Client: The target is a U32 family peptidase from Streptococcus pneumoniae, and the site is a mostly looped surface rich in charged side chains. The binder is an antibody Fv.

Target sequence: MFGARRKIPEYKFVAEVVSYDDATQTATIRQRNVINEGDQVEFYGPGFRHFETYIEDLHDAKGNKIDRAPNPMELLTIKVPQLVQAGDMVRALKEGLINLYKEDGTSVTVRA

Starting Fv: VH: QITLKESGPTLVKPTQTLTLTCTFSGFSAGDGLRGVSWIRQPPGKALEWLASIYKSGEKDYNPSLKSRLTVTKDTSKNQVVLTMTNMDPVDTATYYCARIKNSAFDYWGQGTLVTVSS VL: DIQMTQSPSSLSTSVGDRVTITCRASQDINNNLAWYQQKPGKAPKLLIYDATSLQSGVASRFSGSGSGTDFTFTISSLQPEDVATYFCQQSDNRPWTFGQGTKLEIK

Backbone model:
């Protein structure tokens, strides 16, 4: 990952992509750590694929809308505006943190 | 200083439709509105969840009351509106709006008592 | 619907005493439980979420424990301002439901 910030201390692995429905732009993910609606996340995949987004339209395995998934190893669904693939990894900023982007393309992680 | 406030009629007659408005403010960056719920409490009785509406626009209703409830939002006005049809004296309660966070209700309005009586 | 049953329904005790209130869910709700304080004529105040997590700005004398079906709320040392009714609430499944409450008074 050339040019990426060193974000390991500020990020945690939270999920992996199980499947993606392009028609509905909905990813099914397997949760590995706590996830909250609105968390800033990065998706990483093979072939230098990565992008940043926010957790949106979080639903639990029962299909209920939720704003927090505190129990790992659940299947969840989220809206993802770009194509992702099974096996792609998801990491989130630790709770209470956000990235602020400057005009020069650099970022700083601050407490929200 | 997150605030929510319920407004609407305090007295309605049986069969009438109740419309309540929740106006909210004070959300900081990164701690935005995740969703708003309506919850009621009959005098001396337990709280009863009525409906939720989330930032996405998704809605959720107590199944026992779903046919009578509509929740909508207007994000430009920071408002959520509850409509409840065919009011009955048993619906007399204090009605609250509350912010959803962590599948709980962390900020509540002061509540508005709605009396349903002839 | 998941029924939440609290015990006791009322409790009278002295300032400084340890207070314990229990809540039982009619089915396994994992840790999807919150505790609220409500004073007469006021809206509820969230104290505990996720069964054990203390809400920001809430005094450390309040705590929660349990998982599954049996949950406990504790005030480690009762203060005069803690006179209120306390409710549990489950968020495991729809409809979200509340316990009937425990009225706490000081002798």
């Amino acid at each position: 990952m050339f040019g990426a910030r060193r974000k390991i201390p500020e990020y945690k692995f939270v999920a992996e992509v199980v499947s993606y429905d392009d028609a509905t732009q909905t990813a099914t993910i397997r949760q590995r750590n706590v996830i909250n609606e609105g968390d800033q996340v990065e998706f990483y995949g093979p072939g230098f694929r990565h992008f940043e987004t926010y957790i949106e339209d979080l639903h639990d395995a029962k299909g209920n809308k939720i704003d927090r998934a505190p129990n790992p190893m659940e299947l969840l669904t989220i809206k993802v505006p770009q194509l992702v693939q099974a096996g792609d990894m998801v990491r989130a900023l630790k709770e209470g943190l956000i990235n602020l982007y400057k005009e020069d393309g650099t970022s700083v992680t601050v407490r929200a | 200083q997150i605030t929510l406030k319920e407004s609407g009629p305090t007295l309605v007659k049986p069969t009438q439709t109740l419309t309540l408005t929740c106006t909210f403010s004070g959300f900081s960056a990164g701690d935005g509105l995740r969703g708003v719920s309506w919850i009621r409490q009959p005098p001396g009785k337990a709280l009863e969840w009525l409906a939720s509406i989330y930032k996405s626009g998704e809605k959720d209703y107590n199944p026992s009351l779903k046919s009578r409830l509509t929740v909508t939002k207007d994000t430009s006005k920071n408002q959520v509106v509850l409509t409840m049809t065919n009011m009955d004296p048993v619906d007399t309660a204090t009605y609250y709006c509350a912010r959803i966070k962590n599948s709980a209700f962390d900020y509540w309005g002061q509540g508005t008592l709605v009396t349903v009586s002839s | 619907d998941i029924q939440m049953t609290q015990s006791p329904s009322s409790l009278s005790t002295s300032v400084g005493d340890r207070v314990t209130i229990t809540c039982r869910a009619s089915q396994d709700i994992n840790n999807n439980l919150a505790w609220y304080q409500q004073k007469p004529g006021k809206a509820p105040k969230l104290l505990i979420y996720d069964a054990t997590s203390l809400q920001s700005g809430v005094a450390s004398r309040f705590s929660g424990s349990g998982s599954g079906t049996d949950f406990t709320f504790t005030i480690s040392s009762l203060q005069p301002e803690d006179v209120a009714t306390y409710f549990c609430q489950q968020s495991d499944n729809r409809p979200w439901t509340f316990g009937q409450g425990t009225k706490l008074e000081i002798k």

How do they meet?

Consultant: Every structure and binding outcome here comes from computation, not experiment. Numbering is sequential along each chain, not by an antibody scheme.

VH R34 forms a salt bridge with target D67, which also hydrogen-bonds to VH N102 and S103. VH Y54 and E58 rest against target K65. VL D50 and D92 pair with target R68 and K62, respectively. Each candidate is compared with the template, the best design so far.

Client: Does VH N102Y/VL N93D retain, exceed or fall short of the starting design's binding?

Consultant: It is predicted to exceed it, and becomes the template. In CDR-H3, the tyrosine keeps the backbone hydrogen bond to target D67 and the contact with R68, while also reaching target N36. In CDR-L3, the asparagine only grazes target K62 and N64; the aspartate sits against the lysine, a suitable neighbour for an acid, and hydrogen-bonds to N64. Either substitution could supply the gain.

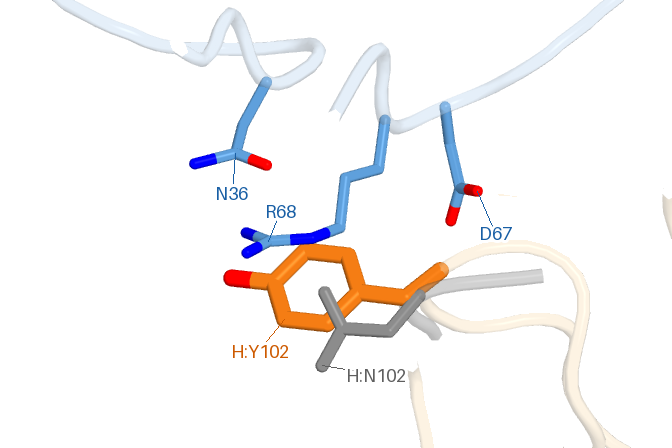
VH N102Y beside target N36, D67 and R68, with the old side chain gray, the new one orange and target residues blue. Dashes in these pictures mark polar contacts in a single prediction; the text goes by what most predictions agree on, which may be fewer bonds.

Client: Is VH Y54F/VL N31Q better, worse or a tie?

Consultant: A predicted tie, so the template stays. In CDR-H2, phenylalanine lies against target K65 as tyrosine does, suggesting that the hydroxyl is dispensable. In CDR-L1, the asparagine skims target P70 and N71, and the glutamine skims only N71.

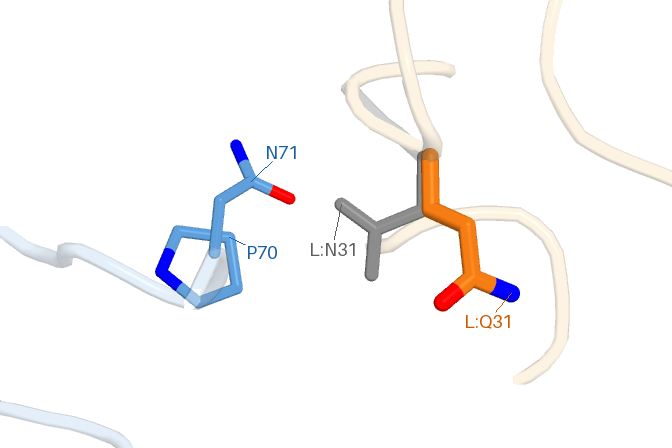
VL N31Q with target P70 and N71.

Client: What does VH E58D do to binding?

Consultant: It greatly weakens predicted binding. The CDR-H2 glutamate hydrogen-bonds to target H59 and lies against H59 and K65, despite the like charge of target D57 nearby. With aspartate, the Fv cannot be placed reliably. The charge is unchanged, so losing one methylene of reach is a plausible cause.

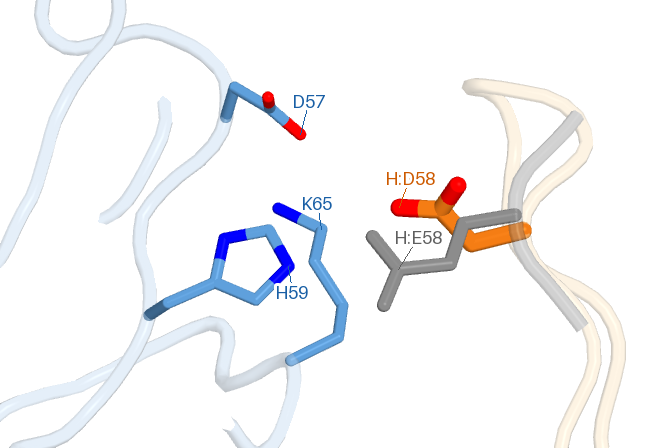
VH E58D with target D57, H59 and K65.

Client: How does VH S103Q fare against the template?

Consultant: It fares better in the prediction and is carried forward. Both CDR-H3 residues bond to target D67 through their own backbone. Glutamine also rests on target I66 and hydrogen-bonds to the backbone of D67 and R68. Its length apparently brings an amide to main-chain groups that serine cannot reach.

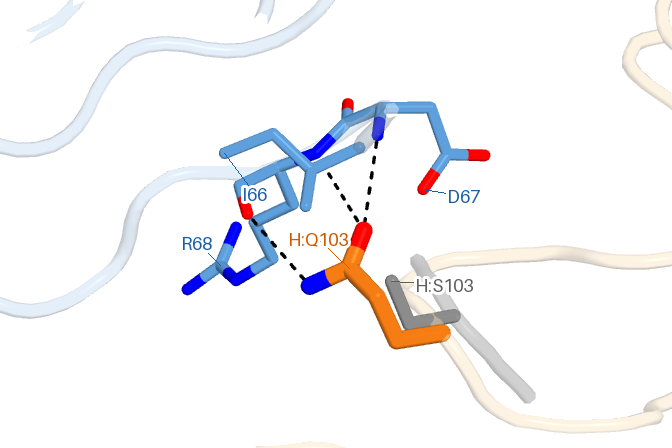
VH S103Q with target I66, D67 and R68.

Client: Does VL D50Q/VL D93S match, exceed or fall short of the template?

Consultant: It is predicted to fall far short. In the template, VL D50 in CDR-L2 forms a salt bridge with target R68 and contacts P70, while VL D93 engages target K62 and N64. The candidate has no dependable bound model. Removing two acids that face basic residues is a likely cause, though their shares are unknown.

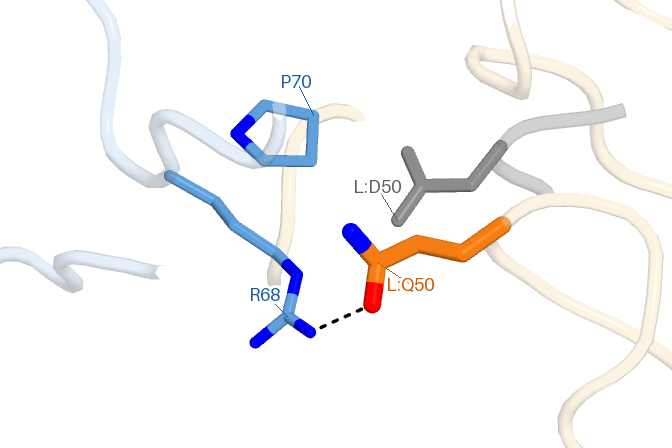
VL D50Q with target R68 and P70.

Client: Better, worse or a tie for VH E58D/VH Q103G?

Consultant: Far worse, as computed, and its placement is uncertain. It repeats the shortening beside target H59 and K65 that is already costly alone. Glycine also removes the side chain that meets target I66 and the backbone of D67 and R68, but any added cost cannot be separated.

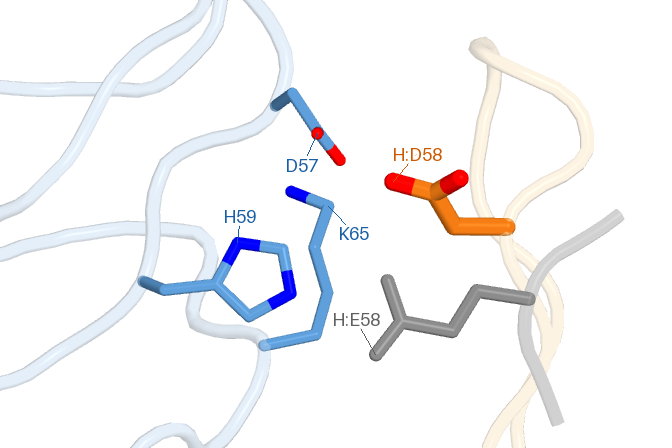
VH E58D, from the paired substitution, with target D57, H59 and K65.

Client: What is the effect of VL N31Q/VL D93K?

Consultant: Predicted binding drops sharply. In this template VL N31 hydrogen-bonds to target N71, which glutamine merely brushes. Lysine at VL 93 loses the bond to target N64 and hardly meets K62, and neighbouring VL D92 loses its salt bridge and backbone bond to K62. Repulsion between the lysines may unsettle this part of CDR-L3.

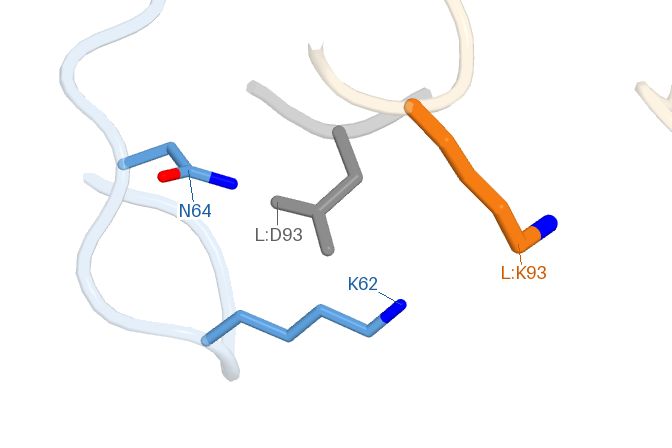
VL D93K with target K62 and N64.

Client: How does VH Y102E fare?

Consultant: Much worse, by prediction. The template's tyrosine lies across target N36, D67 and R68, whereas glutamate yields no trustworthy arrangement. Losing the ring's broad surface and bringing an acid near target D67 could both contribute.

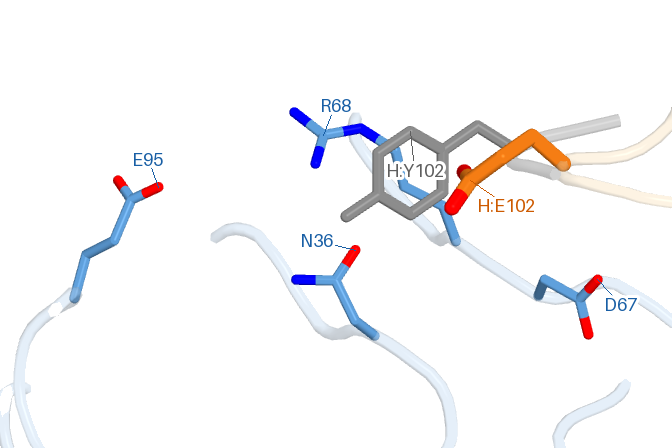
VH Y102E with target N36, D67, R68 and E95.

Client: Does VH I100N/VH Y102D keep the template's binding, exceed it or fall short?

Consultant: It falls far short in the model. VH 100 only grazes target D67 either way. The aspartate bonds to the backbone of target D67 and R68, but gives up the ring's packing against N36 and R68 and sits near D67's like charge.

VH R34 loses its salt bridge, and VH Q103 trades its bonds to the backbone of target D67 and R68 for one to that of K65. VL D92 and R94 gain bonds to target N64. The new hydrogen bonds apparently cannot offset the lost packing and charge pairing, though VH I100N may also contribute.

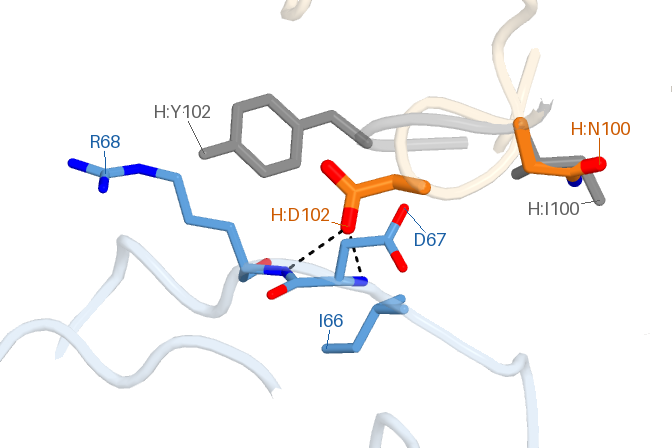
VH Y102D/VH I100N with target I66, D67 and R68, the old binder overlaid on the new pose.

Client: How would you tag VH R34S/VH Y54N: better, worse or tie?

Consultant: Worse, by a wide predicted margin. Serine cannot supply the CDR-H1 salt bridge to target D67, and asparagine lacks the ring that lies against target K65. Either loss could matter, and the modelled complex is too uncertain to show new contacts.

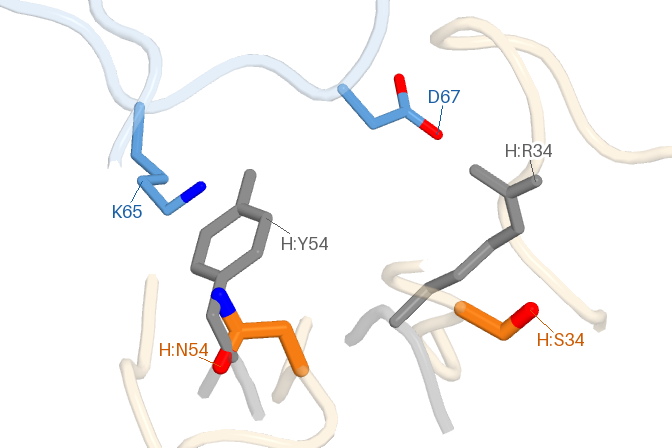
VH Y54N/VH R34S with target K65 and D67.

Client: What does VL N31D/VL D50N do to binding?

Consultant: It is expected to weaken it severely, and no reliable docking emerges. VL 31, which bonds to target N71, gains a charge, while VL 50 loses the charge that pairs with target R68. Both candidates that neutralize VL D50 do badly, suggesting that this bridge matters, but neither isolates it.

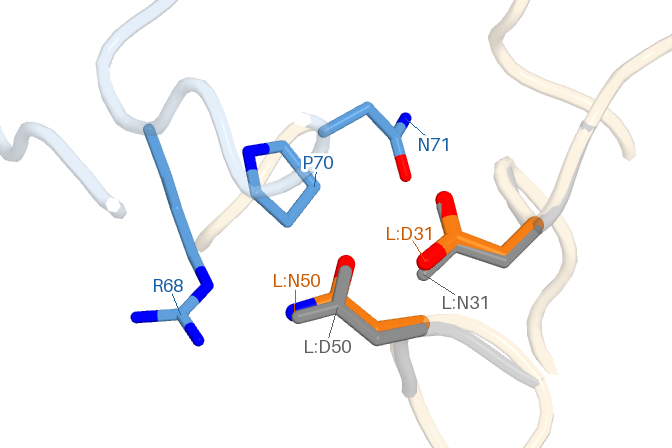
VL D50N/VL N31D with target R68, P70 and N71, the candidate overlaid on the earlier design's pose.

Client: How does VH Q103S/VL N32D compare with the template?

Consultant: It fares far worse in the prediction. In CDR-L1, aspartate gains a hydrogen bond to target N71, where asparagine only brushes P70 and N71. Serine at VH 103, however, keeps just its backbone bond to target D67. Undoing the glutamine probably explains part of the drop, and the new bond does not compensate.

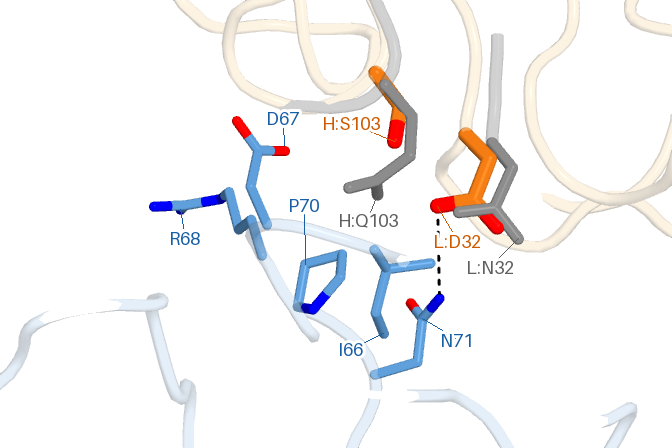
VH Q103S/VL N32D with target I66, D67, R68, P70 and N71.

Client: Does VH Q103G/VL D93N retain, exceed or fall short of the template's binding?

Consultant: Its computed binding falls far short. Glycine keeps the backbone bond to target D67 but none of glutamine's side-chain contacts, and VL 93 returns to skimming target K62 and N64. VH R34 also loses its bridge to target D67, and VL D50 its packing with target P70, so the effects seem to spread.

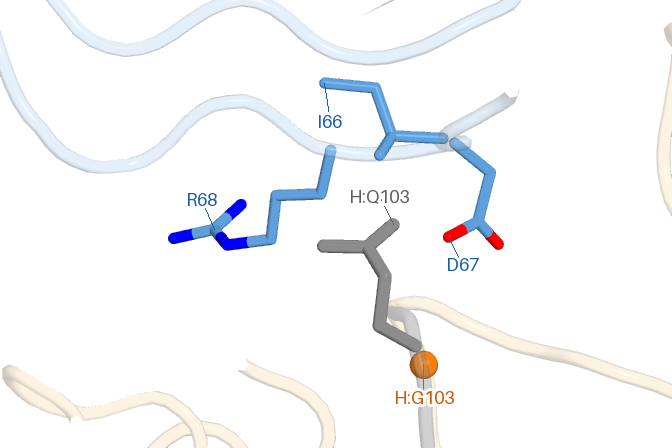
VH Q103G with target I66, D67 and R68.

Client: Is VH A29P/VH Y54W better, worse or a tie?

Consultant: Better, as predicted, and both substitutions enter the template. Tyrosine meets only target K65, while the larger tryptophan spans K65, I66 and D67. VH 29 in CDR-H1 has no lasting target contact either way. The wider ring is the visible explanation, but proline might help by stiffening its loop.

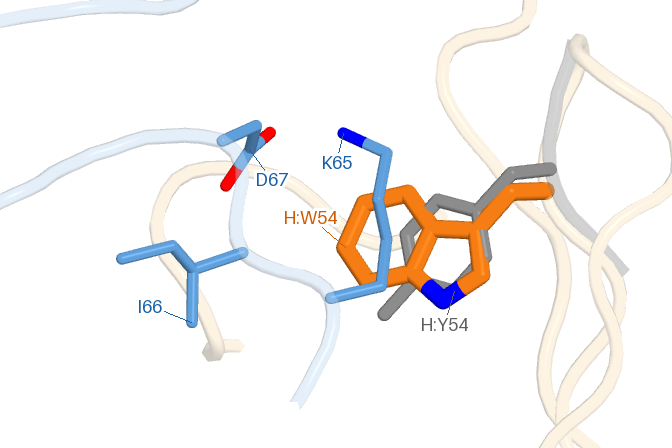
VH Y54W with target K65, I66 and D67.

Client: What happens to binding with VH R34E/VH K101M?

Consultant: It weakens greatly in the prediction, leaving no credible bound geometry. The arginine that pairs with target D67 becomes an acid, which would plausibly repel it. VH K101 in CDR-H3 has only slight contact with D67, but methionine removes another nearby positive charge.

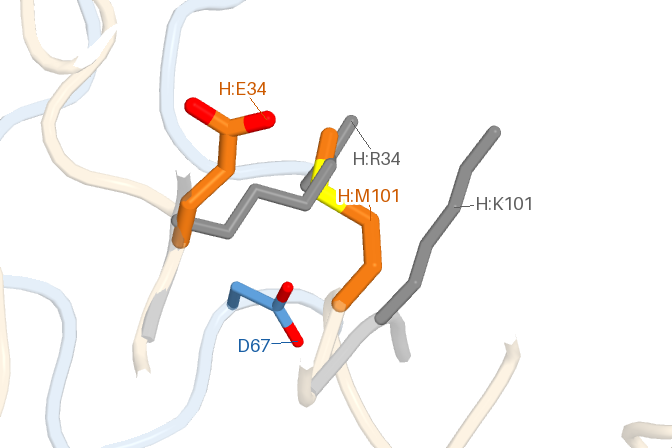
VH R34E/VH K101M with target D67, the candidate overlaid on the earlier design's pose.

Client: How does VH K101L/VL D93L fare?

Consultant: Far worse, as modelled, with its position on the target unresolved. One leucine removes the positive charge near target D67. The other can neither complement target K62 nor bond to N64 through its side chain. Greasy residues may suit these polar surroundings poorly, though neither substitution appears alone.

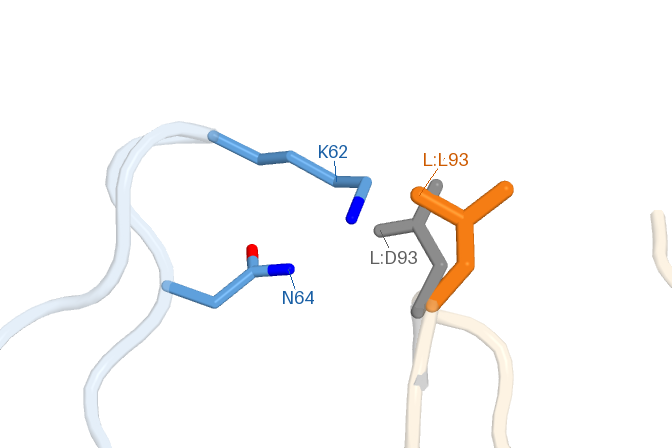
VL D93L with target K62 and N64, the candidate overlaid on the earlier design's pose.

Client: Which design is best overall?

Consultant: The one carrying VH A29P/Y54W/N102Y/S103Q and VL N93D. Its predicted binding is far better than the start's, with moderate confidence in the modelled interface.

Its sequence: VH: QITLKESGPTLVKPTQTLTLTCTFSGFSPGDGLRGVSWIRQPPGKALEWLASIWKSGEKDYNPSLKSRLTVTKDTSKNQVVLTMTNMDPVDTATYYCARIKYQAFDYWGQGTLVTVSS VL: DIQMTQSPSSLSTSVGDRVTITCRASQDINNNLAWYQQKPGKAPKLLIYDATSLQSGVASRFSGSGSGTDFTFTISSLQPEDVATYFCQQSDDRPWTFGQGTKLEIK

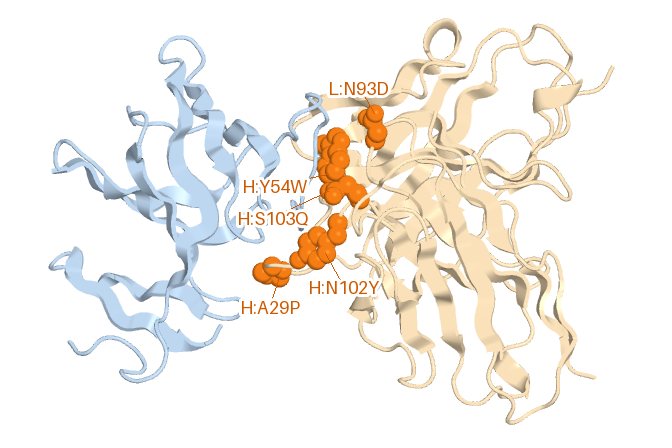
The whole final complex, with the target pale blue, the binder pale orange and side chains that differ from the start as orange spheres.

Client: What does this target want from a binder?

Consultant: The predictions favor broad coverage of the target loop from K65 to R68: an aromatic ring at VH 54, tryptophan in the best design, tyrosine at VH 102, and glutamine at VH 103 to reach the loop's backbone. They also favor complementary charges, with VH R34 facing target D67, VL D50 facing target R68, and VL D92 and D93 beside target K62. VH 58 does better with glutamate's length beside target H59.

They disfavor acids at VH 102, short side chains at VH 103, and neutralizing or reversing those charge pairs, although the evidence for the pairs comes from combined substitutions. An extra hydrogen bond is not expected to help when it comes at the cost of ring packing or a salt bridge.